The target is tetratricopeptide repeat protein 5.

Target sequence: MGLALVMHRSLEGPAVFEMLNKALEVARREKRVTEERSIRILIAQMHVAKGELEEALKKFQGLVSDNPRDFRPYLCQGIIYSLLGRNEAAAEQFETYQSLVPDEFPQRIFLDDVVLEAKTKPR

Starting nanobody (VHH), numbered sequentially along the chain: QLQLVESGGGLVQAGGSLRLSCTASGSIGSAGWFRQGPGKEREFVAVIGRNPDRTYYVDSVKGRFTISRDNAKNTLYLQMNSLKSEDTAVYYCAARDKRTLLLELYWGKGTRVTVSS

A model of the two together, with the target as the first chain:
């Protein structure tokens, strides 16, 4: 909800990654499906921020398989495909994102702006 | 890293006006204002797109607050009119770096607004 897909860079490095992995372990053990999924998205986004695009893509593909109605992985995959120069694949992901994202999600301007930038970026 | 510095906060009487500014160290994409009142969680206030006509506001400030930007100066503004005591908060600007597709938001340190009765 809110800005869940947007990473805050106030803390950096291995400590954040270790904290998220520990939180993921706890969420899985306690069967907190919604929390687990949110943590998986954050971890995959960290891979994008580090430039590990193929690893991030694998993680988002798994998130899609587990819940195809969640818009978040499609947006992130669209970004990854754009960074990889795979523009047709990116467009397909962004179309799915736009079909799934709620109309009354006020902060979506941050997300839609990224989609617009990816579509208008020169090759 | 993109750095953001807010200014323009202060003490103002209810019904008054205040203009906040946020200057970025580089080109910004979509950007917005958030606030955190005493003992409360940080909440969304307003957002503006790369296209300055694309704006959105939380219901409690619609008609009173106006977000705008000056891209030549890498600066974001929040014009706050008809201020109420409920608007008392630390106001934070947040922005995307225009030169990346990454979903990262960069945040300022905040500027305090106090609305007295």
């Amino acid at each position: 909800m809110g800005l869940a897909l947007v990473m805050h860079r106030s803390l950096e490095g291995p400590a954040v990654f270790e904290m998220l992995n520990k939180a993921l372990e706890v969420a899985r053990r306690e069967k907190r499906v919604t929390e687990e999924r949110s943590i998986r998205i954050l971890i995959a986004q960290m891979h994008v921020a580090k430039g590990e695009l193929e690893e991030a893509l694998k993680k988002f593909q798994g998130l899609v398989s587990d819940n195809p109605r969640d818009f978040r992985p499609y947006l992130c995959q669209g970004i990854i495909y754009s960074l990889l120069g795979r523009n047709e694949a990116a467009a397909e992901q962004f179309e799915t994102y736009q079909s799934l994202v709620p109309d009354e999600f006020p902060q979506r301007i941050f997300l839609d702006d990224v989609v617009l930038e990816a579509k208008t970026k020169p090759r | 890293q993109l750095q953001l510095v807010e200014s323009g906060g202060g003490l103002v009487q209810a019904g008054g006006s205040l203009r906040l500014s946020c200057t970025a160290s580089g080109s910004i994409g979509s950007a917005g204002w958030f606030r955190q009142g005493p003992g409360k969680e940080r909440e969304f206030v307003a957002v503006i797109g790369r296209n300055p006509d694309r704006t959105y506001y939380v219901d409690s400030v619609k008609g009173r607050f106006t977000i705008s930007r000056d891209n030549a100066k890498n600066t974001l503004y929040l014009q706050m009119n008809s201020l109420k005591s409920e608007d008392t908060a630390v106001y934070y600007c947040a922005a995307r770096d225009k030169r990346t597709l990454l979903l990262e938001l960069y945040w300022g340190k905040g500027t305090r607004v106090t609305v007295s009765s």

All structures and binding effects described here are computed rather than measured, and the predictions may be mistaken.

If the binder is given the mutation serine 30 to asparagine, it will likely bind about as well as the starting design, which serves as the reference. Ser30 rests against target Phe110 and Asp113. Asn30 keeps the Phe110 contact and forms hydrogen bonds to that residue's backbone and to Asp113. The pose also shifts, with contacts gained and lost elsewhere, so the new bonds bring no clear net benefit. The mutation is not kept.

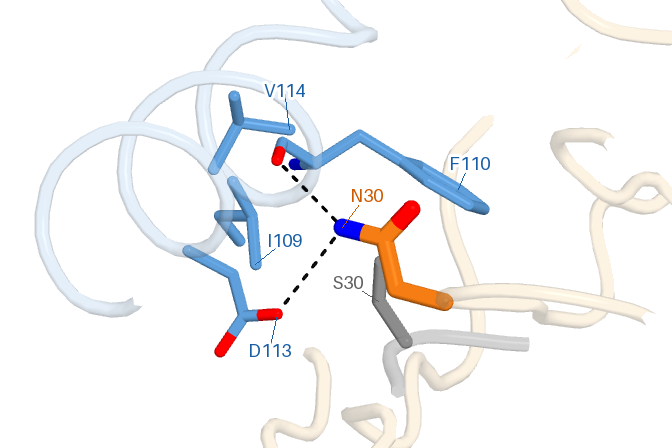
Serine 30 to asparagine, with the old side chain in gray, the new one in orange, and target Ile109, Phe110, Asp113 and Val114 in blue. These views use one predicted model apiece and draw its polar contacts as dashes; the discussion ignores those that don't recur across predictions.

With arginine 96 to tyrosine in place, the binder is predicted to engage the target far worse than the reference does. Arg96 lies against target Val114, whereas the mutant cannot be placed on the target reliably. A rigid aromatic ring may fit poorly where a flexible, positively charged chain sat. Arg96 stays.

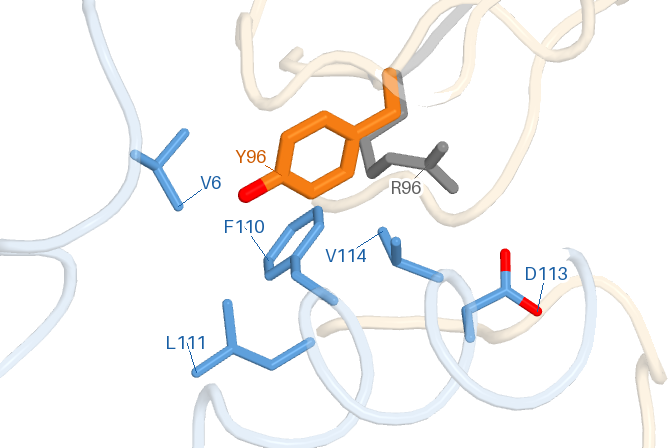
Arginine 96 to tyrosine, overlaid on the reference pose, with target Phe110, Asp113 and Val114.

Owing to the binder mutation valine 47 to tryptophan, the modelled complex weakens greatly. Val47 makes hydrophobic contact with Ile109 and Phe110 on a target helix, and no dependable binding mode emerges with tryptophan. The indole is probably too large for this space, so valine is retained.

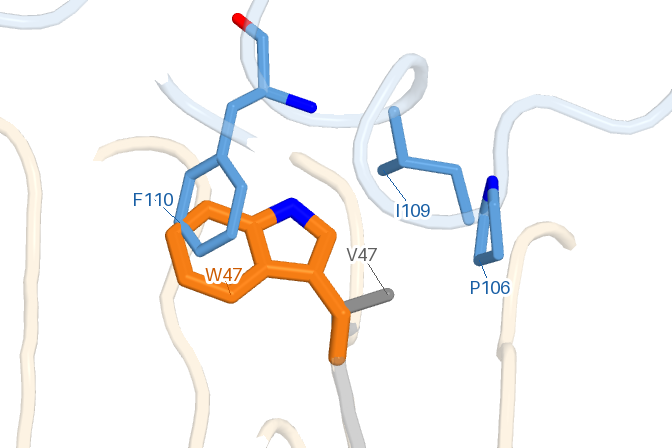
Valine 47 to tryptophan, overlaid on the reference pose, with target Pro106, Ile109 and Phe110.

Taken on its own, changing binder leucine 105 to threonine is predicted to disfavor binding strongly. Leu105 touches target Val6 and Phe110, while the mutant's position on the target is uncertain. The shorter, more polar threonine presumably covers these nonpolar residues poorly. The reference is unchanged.

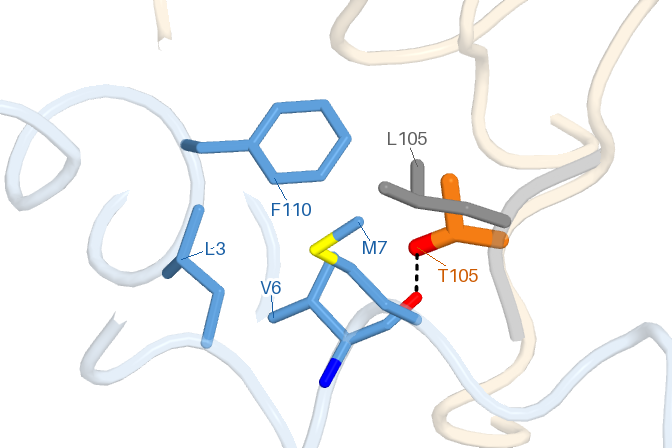
Leucine 105 to threonine, with target Leu3, Val6, Met7 and Phe110.

For the leucine 101 to glutamine mutant, the prediction is much weaker binding. Binder Leu101 sits against target Leu83, Glu117 and Ala118, all in helices. Glutamine yields no trustworthy complex, plausibly because its polar amide is costly to bury beside leucine and alanine. The mutation is dropped.

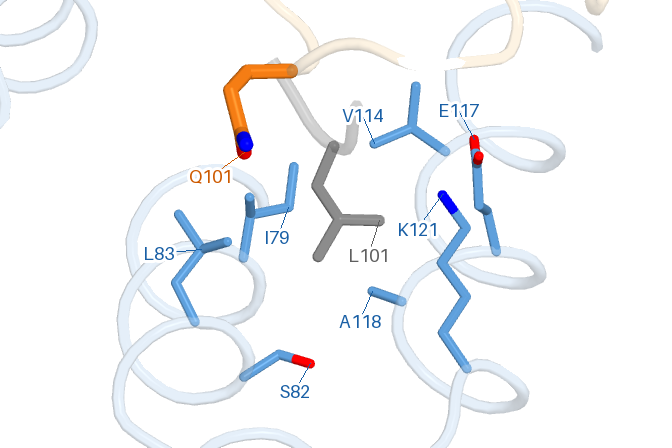
Leucine 101 to glutamine, with target Ile79, Leu83, Glu117 and Ala118.

If the binder is given glycine 49 to tyrosine, it is expected to bind far worse. Gly49 only grazes target Ile109, and the mutant has no well-defined bound arrangement. There may be no room for a ring here, or the backbone may need the flexibility of glycine. Gly49 remains.

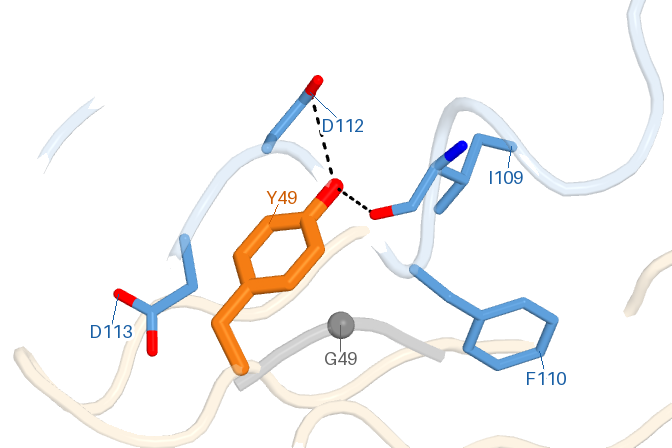
Glycine 49 to tyrosine, with target Ile109, Phe110, Asp112 and Asp113.

With threonine 55 to isoleucine in place, the binder is predicted to engage the target better than the reference does. Thr55 makes only marginal contact with target Ile109, and Ile55 has no consistent target contact, so direct packing does not explain the gain. Nearby, binder Arg50 gains a salt bridge to target Asp113 and a contact with Leu116, and binder Arg54 meets target Ile109. Further away, binder Glu104 loses its salt bridge to target Arg9, and binder Leu105 leaves target Val6. The benefit may come indirectly, through the positioning of the neighboring arginines. This mutant becomes the reference.

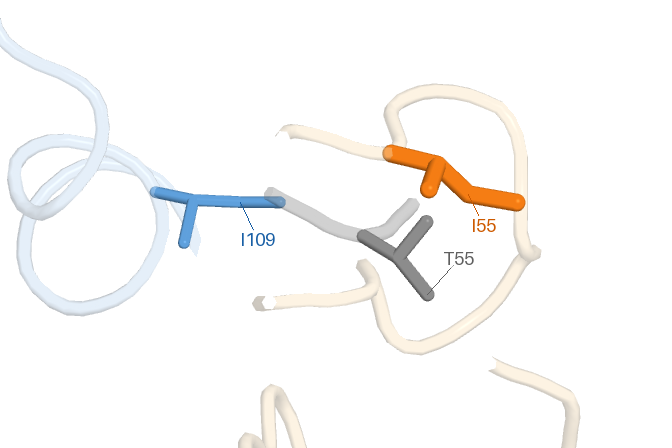
Threonine 55 to isoleucine, with target Ile109.

Owing to the binder mutation glycine 32 to serine, the predicted complex weakens sharply. Gly32 lies just within reach of target Phe110, and the serine mutant cannot be positioned with confidence. The absence of a side chain may be what leaves room for the target's ring. Glycine is kept.

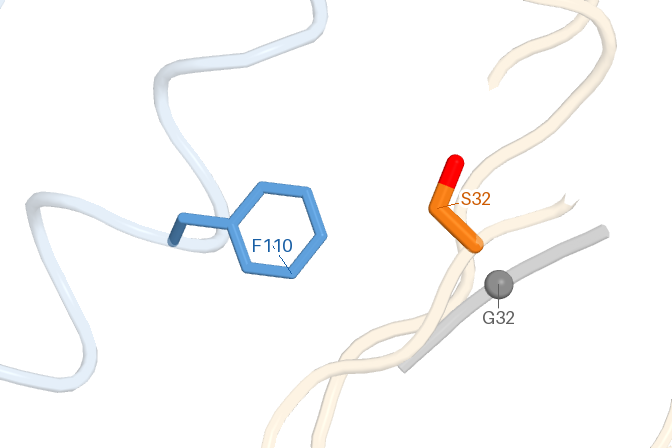
Glycine 32 to serine, with target Phe110.

Taken on its own, changing binder leucine 101 to isoleucine appears to favor binding in the model. In the current reference, Leu101 contacts target Leu83, Val114, Glu117, Ala118 and Arg123. Ile101 gives up Val114 and Arg123, holds the others and reaches Ile79. Because the two side chains share the same size and nonpolar character, the advantage probably lies in shape, with branching closer to the backbone suiting this patch between helices. The new reference carries both Ile55 and Ile101.

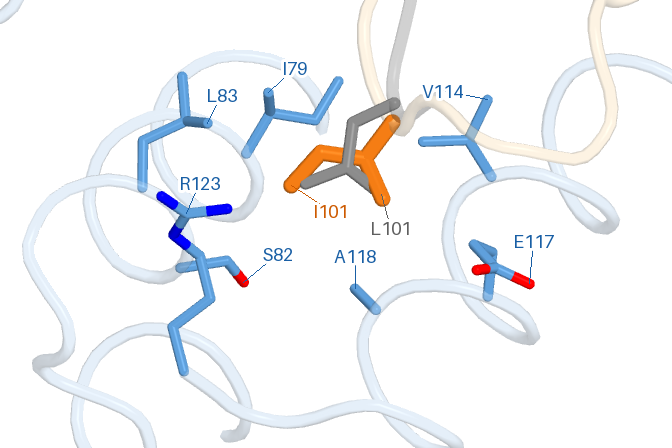
Leucine 101 to isoleucine, with target Ile79, Leu83, Val114, Glu117, Ala118 and Arg123.

For the isoleucine 28 to methionine mutant, the prediction is weaker binding. Neither residue touches the target consistently. Binder Leu103 and Leu105 gain contacts with target Leu5 and Val6, respectively, so the contacts do not account for the decline. Ile28 stays.

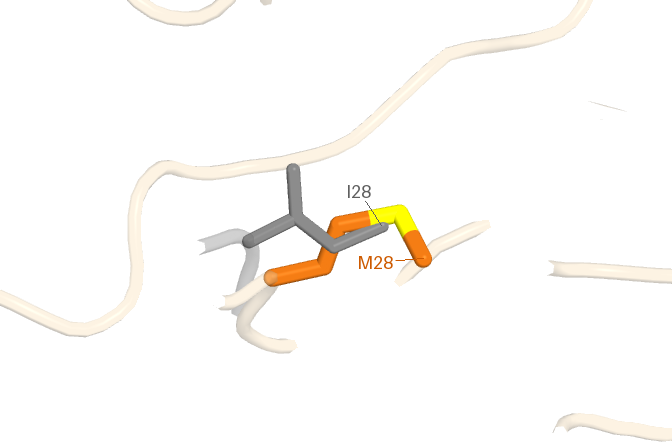
Isoleucine 28 to methionine, with no target residue near enough to be drawn.

If the binder is given isoleucine 101 to valine, it is expected to bind far worse than the reference. Val101 still meets target Leu83, Glu117 and Ala118 but, being a carbon shorter, no longer reaches Ile79. New contacts from binder Arg50 to target Asp113 and from binder Leu103 to target Leu111 do not compensate. This suggests that branching near the backbone is not enough, and that the reach toward Ile79 matters. Ile101 is retained.

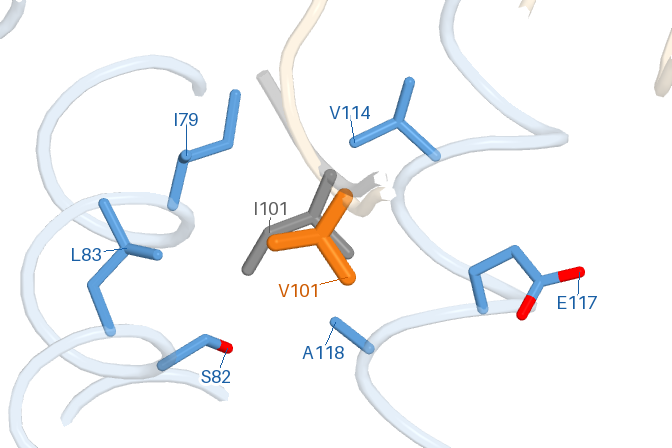
Isoleucine 101 to valine, with target Ile79, Leu83, Glu117 and Ala118.

With arginine 96 to asparagine in place, predicted engagement of the target is far poorer. In this reference, binder Arg96 lies along target Phe110, Asp113 and Val114 and forms a salt bridge with Asp113. The mutant gives no reliable pose. Asparagine, like tyrosine, lacks both the positive charge and the long flexible chain, which could explain why both fare badly. Arginine remains.

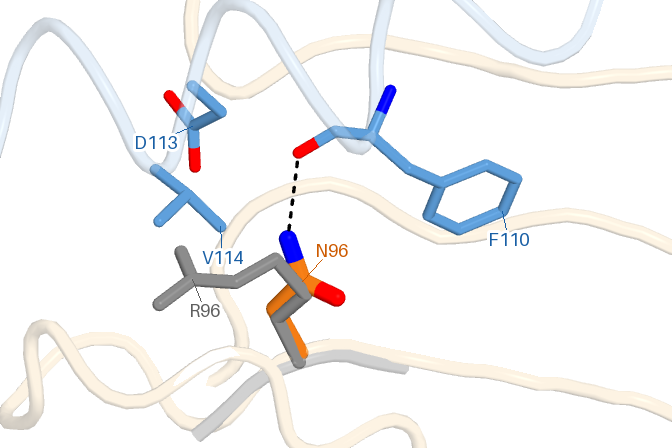
Arginine 96 to asparagine, with target Phe110, Asp113 and Val114.

Owing to the binder mutation leucine 103 to valine, the computed complex becomes much weaker. Leu103 fits against a hydrophobic patch of target Leu75, Ile79 and Val114, whereas the mutant's binding mode is unresolved. Valine is also nonpolar but is probably too short to fill this patch. The mutation is set aside.

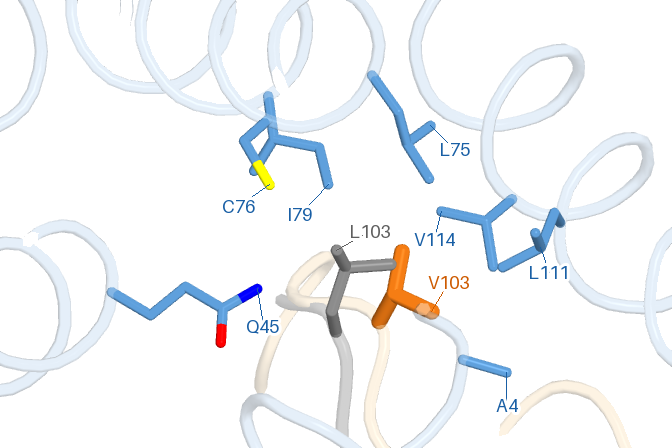
Leucine 103 to valine, with target Leu75, Ile79, Leu111 and Val114.

Taken on its own, changing binder serine 30 to histidine is predicted to disfavor binding heavily. Ser30 now sits close against target Ile109, Phe110 and Asp113, with a hydrogen bond to the Ile109 backbone and another from its own backbone to Asp113. Histidine leaves the placement of the binder in doubt, perhaps because its ring cannot fit so near the helix. The reference stands.

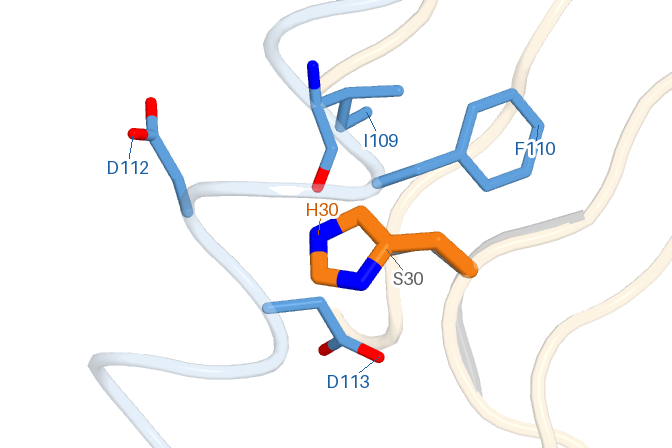
Serine 30 to histidine, overlaid on the reference pose, with target Ile109, Phe110, Asp112 and Asp113.

For the serine 30 to alanine mutant, the prediction is stronger binding. Binder Ala30 loses the hydrogen bond to the backbone of target Ile109, but keeps the packing against Ile109, Phe110 and Asp113 and its own backbone hydrogen bond to Asp113. Elsewhere, binder Arg50 picks up target Leu116, and binder Ile101 picks up target Ser82. The hydroxyl thus seems dispensable, and a small nonpolar side chain may better suit this largely hydrophobic spot. Ala30 joins Ile55 and Ile101 in the reference.

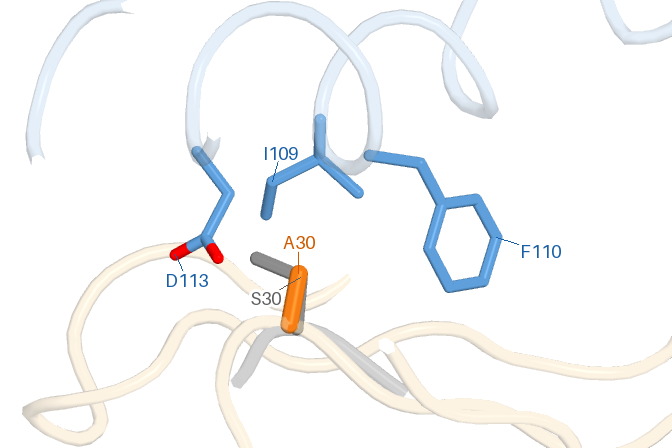
Serine 30 to alanine, with target Ile109, Phe110 and Asp113.

If the binder is given glycine 29 to histidine, it is expected to bind much more weakly. Gly29 only brushes target Asp113, and the mutant finds no convincing position on the target. A bulky side chain may crowd the helix or distort the binder loop that carries Ala30. Gly29 is kept.

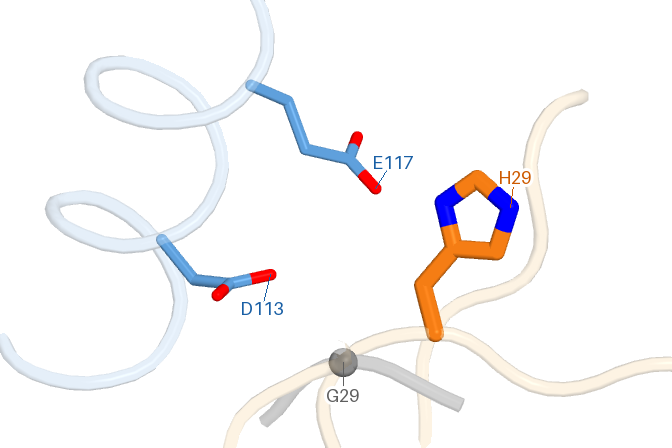
Glycine 29 to histidine, with target Asp113 and Glu117.

With alanine 30 to lysine in place, the binder is predicted to engage the target far worse than the reference does. Ala30 nestles against target Ile109, Phe110 and Asp113, while lysine produces no credible bound structure. Although lysine could in principle pair with Asp113, its long chain probably exceeds the available space. That reading fits the series, in which alanine is favored, asparagine is tolerated in the starting design, and the larger histidine and lysine are not. Alanine stays.

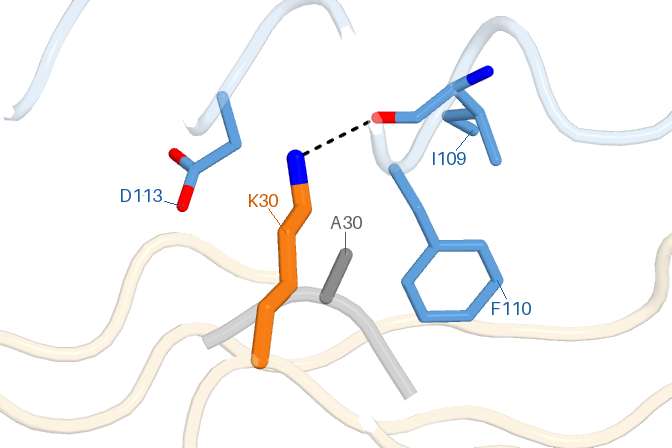
Alanine 30 to lysine, with target Ile109, Phe110 and Asp113.

The best design overall combines serine 30 to alanine, threonine 55 to isoleucine and leucine 101 to isoleucine. It is predicted to bind far better than the starting nanobody, and its interface is modelled with confidence.

Final sequence: QLQLVESGGGLVQAGGSLRLSCTASGSIGAAGWFRQGPGKEREFVAVIGRNPDRIYYVDSVKGRFTISRDNAKNTLYLQMNSLKSEDTAVYYCAARDKRTILLELYWGKGTRVTVSS

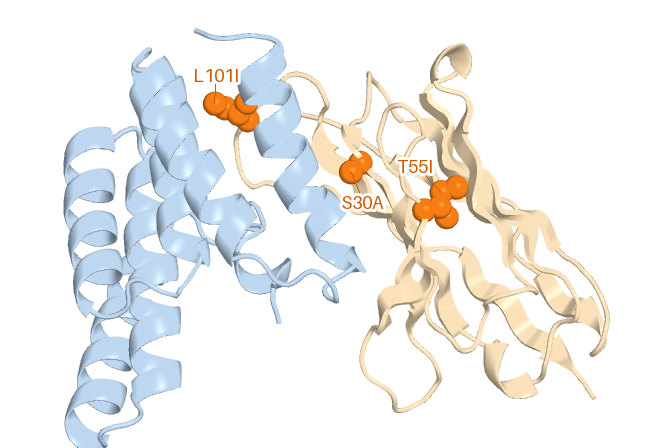
The whole final complex, with the target in pale blue, the binder in pale orange, and binder side chains Ala30, Ile55 and Ile101 as orange spheres.

The predictions favor a binder that fits closely around the target helix running from Pro106 to Ala118. Target Phe110 is central, contacted by binder Ala30, Phe34, Val47, Arg96 and Leu105. Around it and neighboring Ile109, the preferred binder residues are a small alanine at 30, a compact valine at 47 and a nonpolar leucine at 105. The adjoining surface of target Leu75, Ile79 and Leu83 calls for aliphatic side chains with enough reach, namely isoleucine at binder position 101 and leucine at 103. The acidic residues of the helix are matched by binder arginines: Arg96 pairs with Asp113, Arg50 with Asp113 and Glu117, and Arg54 with Asp112, although only Arg96 is tested by mutation and Arg54 also lies near the like charge of target Arg108. Isoleucine is favored at binder position 55, apparently for indirect reasons.

The predictions argue against adding the tested side chains at binder glycines 29, 32 and 49, placing large residues at 30 or 47, and removing the arginine at 96. They also disfavor shorter or more polar replacements among the aliphatic residues at 101, 103 and 105 and, less strongly, methionine at 28.